# Designing a nanobody against a Schistosoma mansoni calcium-binding protein

The target is a calcium-binding protein from Schistosoma mansoni.

Target sequence: MVNRTEAAQLLKHLDRDKSGKISSQELMEFLHTVNCPFKKEQVEKFIKQHDKDGDGQLNTDELLDVLCS

Starting nanobody, numbered sequentially rather than by an antibody scheme: EVQLLESGGGEVQPGGSLRLSCAASGFTSHYSIESWYRQAPGKQREWVSTIVTPTLTFYAESVKGRFTISRDNAKNTLYLQMSSLRAEDTAVYYCAKYIFVVDPPYDPLHIYAYWGQGTLVTVKP

All structures and outcomes here are computed predictions, untested by experiment.

## T50F and L56F

What happens when two CDR2 positions become phenylalanine?

Prediction: Binding is expected to weaken, so the starting design remains the parent. In it, binder T50 rests on target C36 and binder L56 on target F46. The mutant cannot be placed reliably on the target, so crowding by the larger rings is only a possible cause.

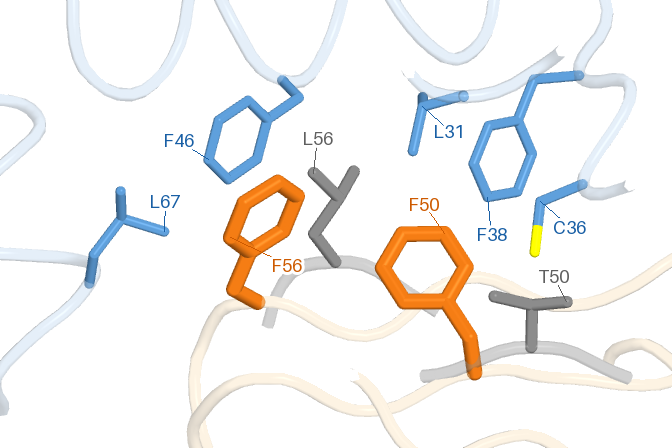
T50F and L56F near target C36, F38 and F46, with old side chains gray, new ones orange and target residues blue. These views use one predicted model apiece and draw its polar contacts as dashes; the text counts only contacts that most of the models share.

## T53W and F100I

How does adding an aromatic side chain to CDR2 while removing one from CDR3 affect the design?

Prediction: The pair is damaging and is dropped. The parent's T53 lies against target V66 and L67, and its F100 covers target L10, F30 and V34. Without a dependable model of the mutant complex, neither substitution can be singled out.

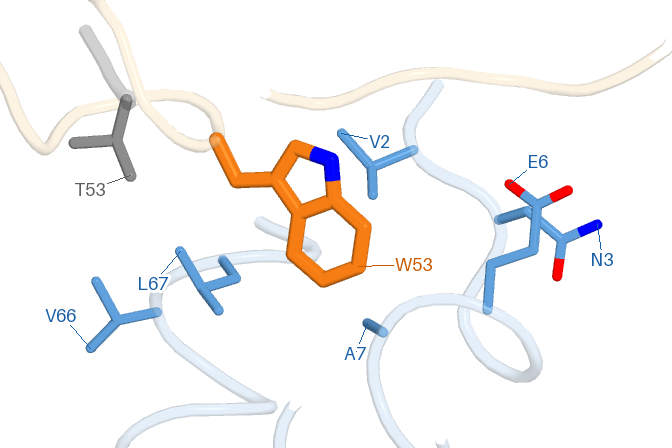
T53W with target V2, A7, V66 and L67.

## Y31F and I33V

What follows from trimming a hydroxyl and a methyl group from CDR1?

Prediction: The modelled interface improves, and this mutant becomes the parent. Binder F31 keeps the tyrosine's contacts with target L10, F30 and L67, and exchanges target V2 for A7. Binder V33 meets target F30 and V34, as isoleucine does. These nonpolar surroundings may suit a ring without a hydroxyl, though either substitution could supply the gain.

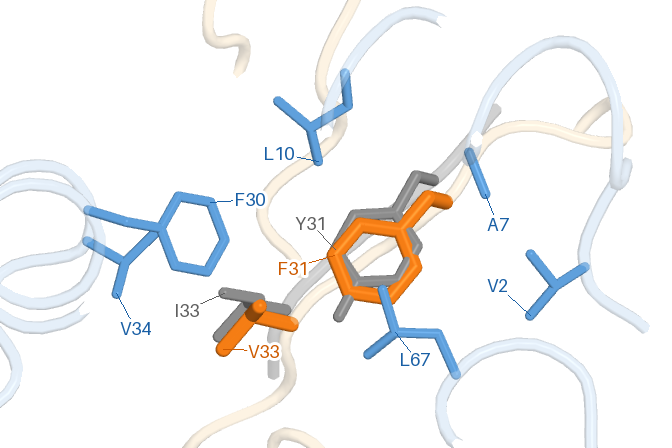
Y31F and I33V among target A7, L10, F30, V34 and L67.

## T53A and A113D

How does the design respond to a smaller residue in CDR2 and a negative charge in CDR3?

Prediction: Computed binding is stronger, and both substitutions carry forward. Binder A53 touches target V66 and L67 just as threonine does, perhaps without the cost of burying a polar group. Binder position 113 has no consistent target contact before or after, so the contacts do not reveal which change matters.

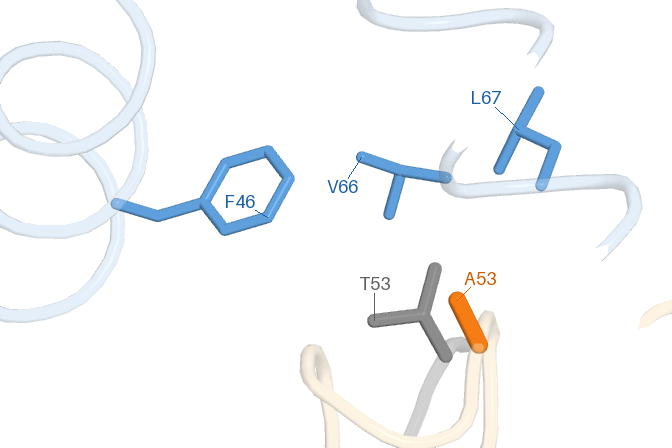
T53A beside target F46, V66 and L67.

## A53V and F58D

What if CDR2 gains a branched side chain and trades a ring for an acid?

Prediction: The pair is tolerated, faring about the same as the parent, which is kept. Binder V53 adds target F46 to the contacts with V66 and L67. Binder D58 loses the ring's contacts with target L31 and C36 but keeps F38 and Q42, and forms a salt bridge with target K39 and a hydrogen bond to its backbone. These gains may offset the losses, which include binder V33 leaving target F30 and V34.

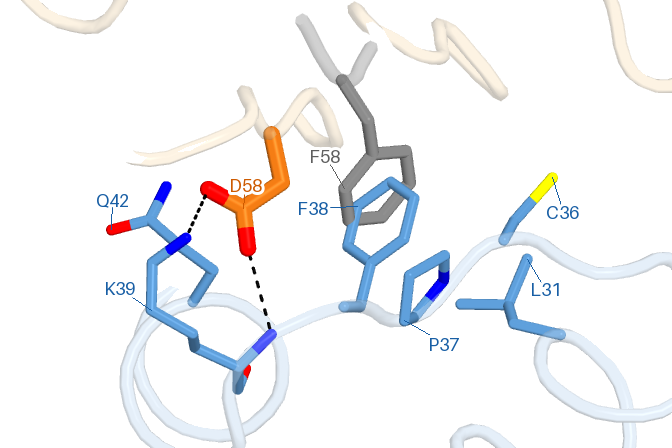
F58D with target L31, C36, F38, K39 and Q42.

## T50N and F58M

What do an amide and a flexible nonpolar chain do in CDR2?

Prediction: The modelled interface deteriorates sharply, and the parent stays. Binder N50 still touches target C36. Binder M58 reaches target P37 and F38 but gives up L31, C36 and Q42. Binder V33 also moves from target F30 and V34 to C36, suggesting a disturbance that spreads beyond CDR2.

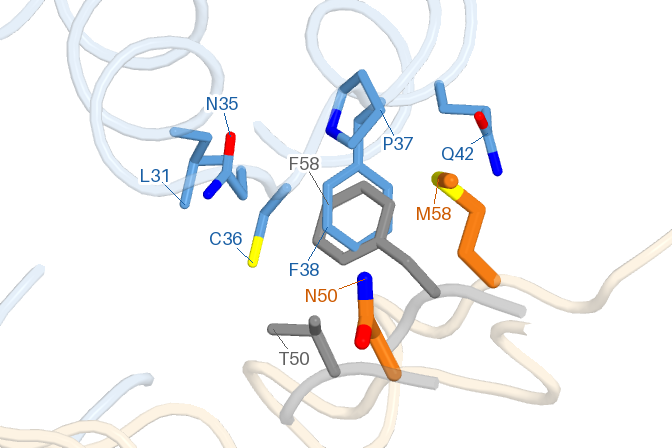
F58M and T50N near target C36, P37, F38 and Q42.

## E34W and I111P

What is the effect of tryptophan in CDR1 together with proline in CDR3?

Prediction: The combination is advantageous and becomes the parent. Binder position 34 makes no lasting target contact in either form, and binder P111 sits on target T33 as isoleucine does. Elsewhere, binder S29 gains a backbone hydrogen bond with target N3 and binder V52 reaches target F30, while binder A53 and L109 lose target L67 and L10, respectively. The benefit may be indirect, arising from loop shape.

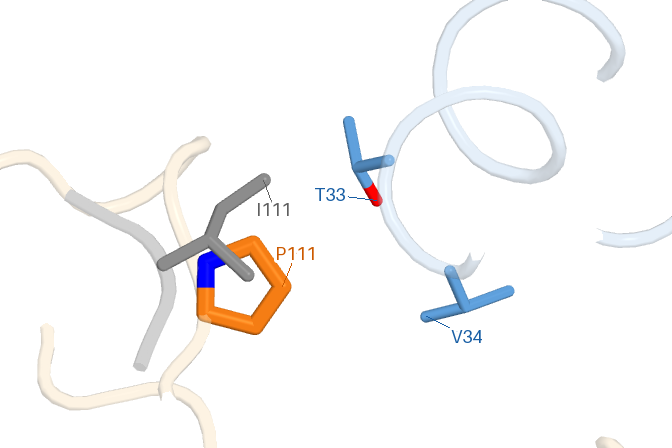
I111P beside target T33 and V34.

## T50D and F58L

How do aspartate and leucine fare at these CDR2 positions?

Prediction: Modelled binding is far weaker, and neither is kept. Binder D50 only grazes target N35 and C36, whereas threonine sits against C36. Binder L58 holds target C36 and F38 and adds P37, but loses L31 and Q42. The bond between binder S29 and target N3 also disappears. A charge may be poorly accommodated at position 50, although its effect is not isolated.

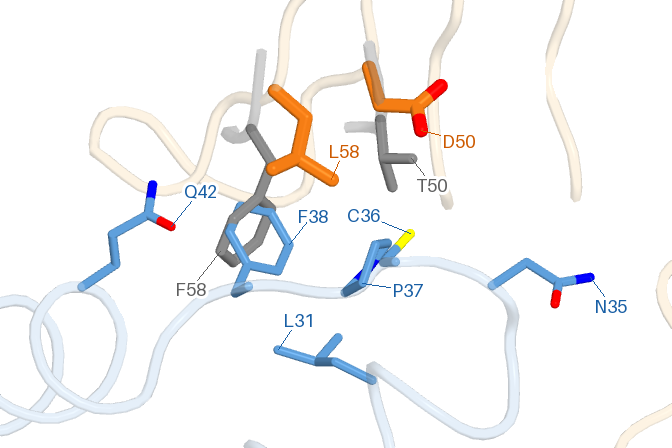
F58L and T50D with target L31, N35, C36, F38 and Q42.

## Y98L and P108V

What comes of placing two branched nonpolar residues in CDR3?

Prediction: This mutant's interface deteriorates, leaving the parent in place. Binder L98 still contacts target V34 but lacks the hydroxyl that lets tyrosine hydrogen-bond to its backbone. Binder V108 scarcely reaches target H13, on which proline rests. Gains elsewhere, including a hydrogen bond from binder T55 to target H50, apparently do not compensate.

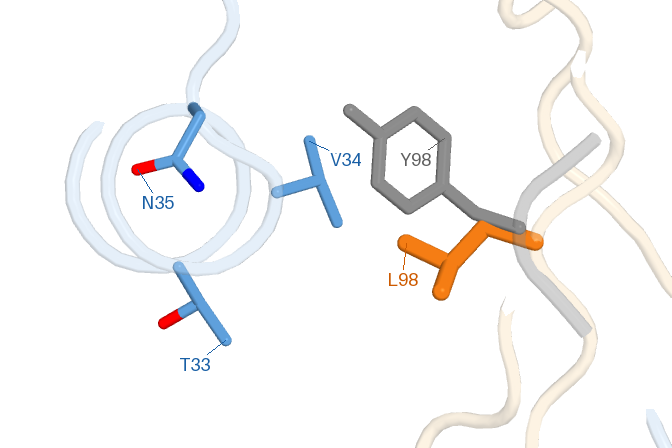
Y98L next to target T33, V34 and N35.

## T50Y and L56V

What if one CDR2 side chain grows while another shrinks?

Prediction: The substitutions are severely damaging and are discarded. The parent's T50 and L56 meet target C36 and F46, respectively. No trustworthy arrangement emerges for the mutant, so its contacts cannot explain the loss.

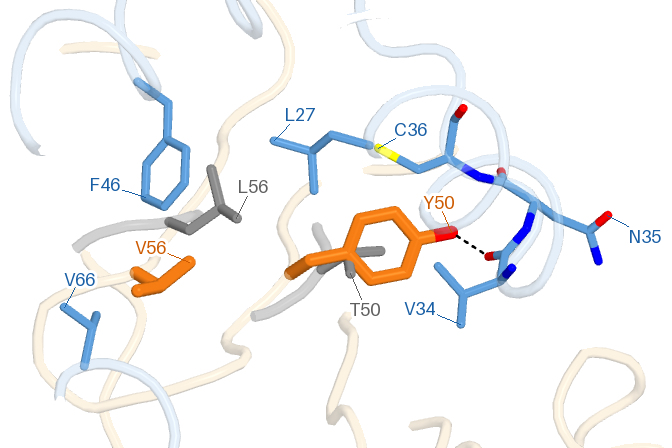
T50Y and L56V near target V34, C36 and F46.

## T50L and A53L

How does CDR2 respond to two more leucines?

Prediction: Much weaker binding is expected, and the parent is retained. Its small T50 and A53 lie against target C36 and V66, respectively. Leucine may need more room than these sites offer, but the mutant's placement is too uncertain to show this.

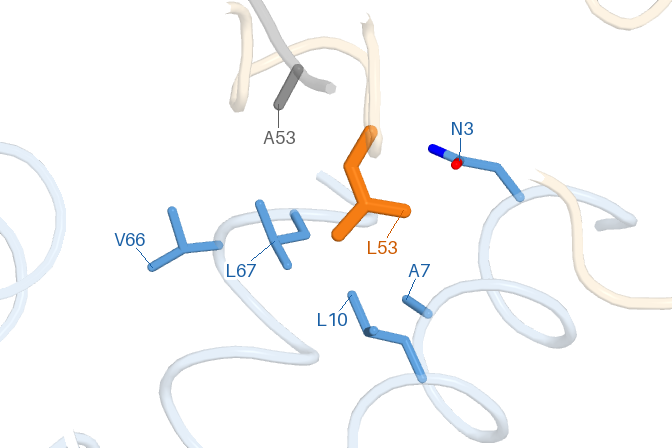
A53L with target A7, L10, V66 and L67.

## V52T and L56I

What happens when two CDR2 substitutions roughly preserve size?

Prediction: The interface deteriorates greatly, so the parent stands. Its V52 contacts target F30 and its L56 contacts target F46. Threonine adds polarity and isoleucine moves a branch point, either of which might spoil the fit against a ring. There is no reliable mutant complex to confirm that.

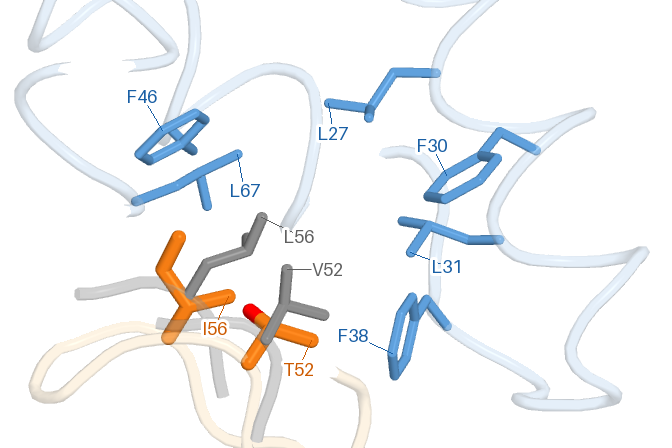
L56I and V52T near target F30, L31 and F46.

## A53Y and L56W

What do two large aromatic residues bring to CDR2?

Prediction: Together they are highly damaging, and both are rejected. They replace the binder's alanine on target V66 and leucine on target F46. Excess bulk is a plausible problem at position 53, but the mutant has no well-defined binding arrangement to inspect.

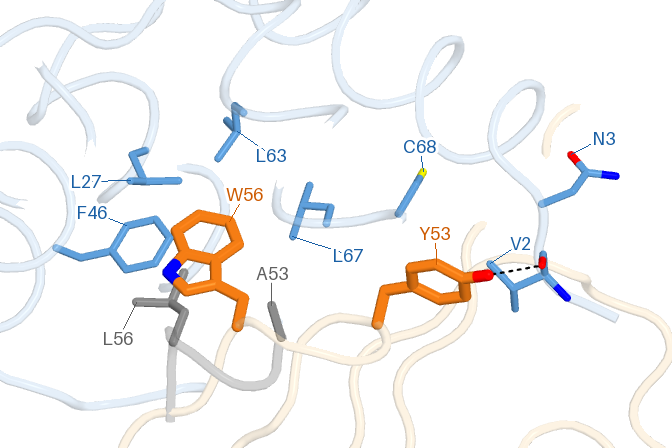
L56W and A53Y among target F46, L63, L67 and C68.

## F31V and F100W

What results from removing a CDR1 ring and enlarging one in CDR3?

Prediction: Computed binding weakens, and the parent is unchanged. Its F31 touches target V2, A7, L10, F30 and L67, and hydrogen-bonds through its backbone to target E6. Binder V31 keeps only target A7 and L10. Binder W100 preserves the contacts with target L10, F30 and V34, which points tentatively to position 31 as the source of the loss.

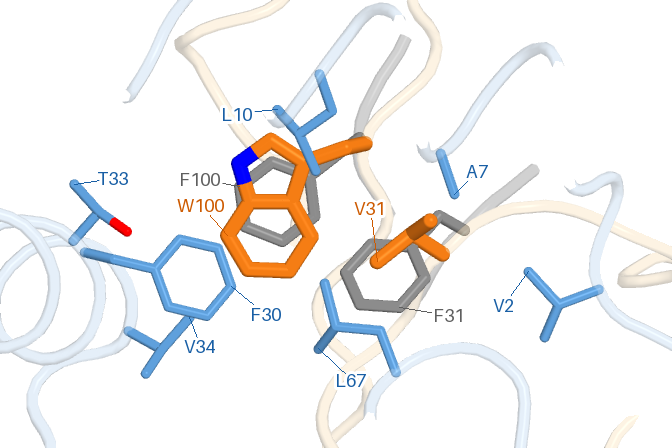
F31V and F100W with target A7, L10, F30, V34 and L67.

## F31P and F58D

How does proline in CDR1 combine with aspartate in CDR2?

Prediction: Binding is modelled as far weaker, and the mutant is set aside. Binder P31 touches target E6, A7 and L10 but loses the ring's reach to V2, F30 and L67, along with the backbone hydrogen bond to E6. Binder D58 again gives up target L31 and C36 and bonds to the K39 backbone, now without a salt bridge. Since F58D is tolerated alongside A53V in an earlier parent, proline is the likelier cause.

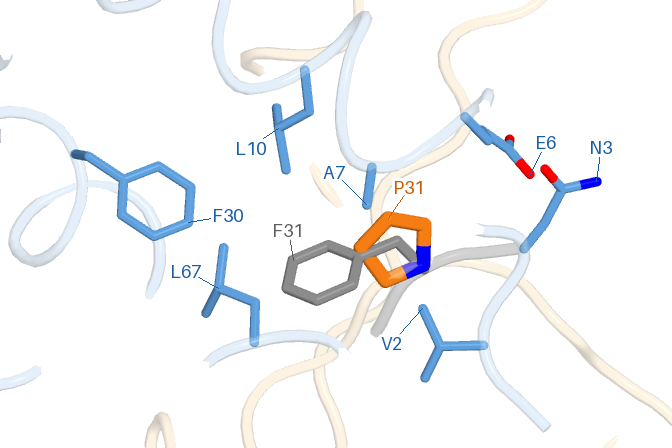
F31P among target V2, E6, A7, L10, F30 and L67.

## V33K and T50W

What is the effect of lysine in CDR1 and tryptophan in CDR2?

Prediction: The pair is very damaging and is not adopted. The parent's V33 meets target F30 and V34, and its T50 meets target C36. A charge on a nonpolar patch and a bulky ring could both be costly, though the mutant cannot be positioned well enough to tell.

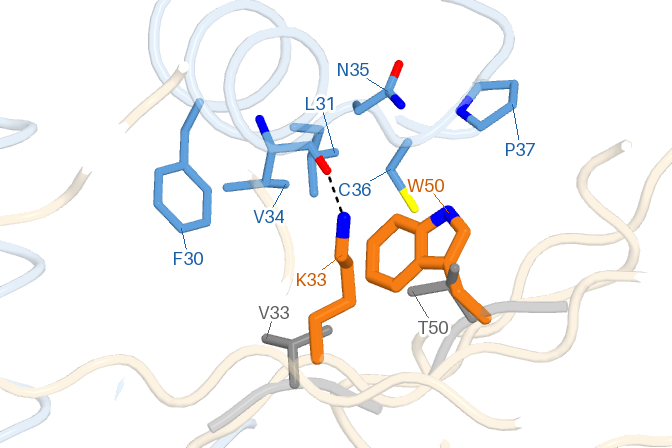
V33K and T50W near target F30, V34 and C36.

## The final design

The best design combines Y31F, I33V, E34W, T53A, I111P and A113D. Its predicted binding is far stronger than that of the starting nanobody, and its interface is modelled with moderate confidence.

Final sequence: EVQLLESGGGEVQPGGSLRLSCAASGFTSHFSVWSWYRQAPGKQREWVSTIVAPTLTFYAESVKGRFTISRDNAKNTLYLQMSSLRAEDTAVYYCAKYIFVVDPPYDPLHPYDYWGQGTLVTVKP

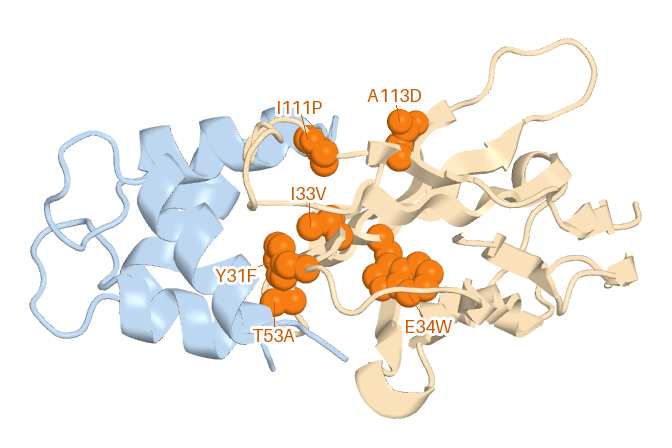
The final complex, with the target pale blue, the binder pale orange and side chains that differ from the start as orange spheres.

## What this target wants from a binder

The predictions favor nonpolar cover for target L10, F30 and V34, supplied by binder F31, V33, V52 and F100. In CDR2 they favor a small residue such as alanine at 53 against target V66, threonine at 50 against target C36, and leucine at 56 against target F46. Binder F58 spans target L31, C36, F38 and Q42, although aspartate is tolerated there in one pairing.

Polar contacts surround this core, linking binder S29 to target N3, binder H30 to target E6, binder E61 to target K39, and binder Y98 to the backbone of target V34. Binder P111 rests on target T33, while any benefit from binder W34 or D113 appears indirect.

The predictions argue against replacing binder T50 or L56, putting leucine or an aromatic residue at 53, and removing the ring at 31. More tentatively, they disfavor polarity at 33 or 52 and the loss of Y98. Every substitution is tested as half of a pair, so these preferences for single positions remain inferences.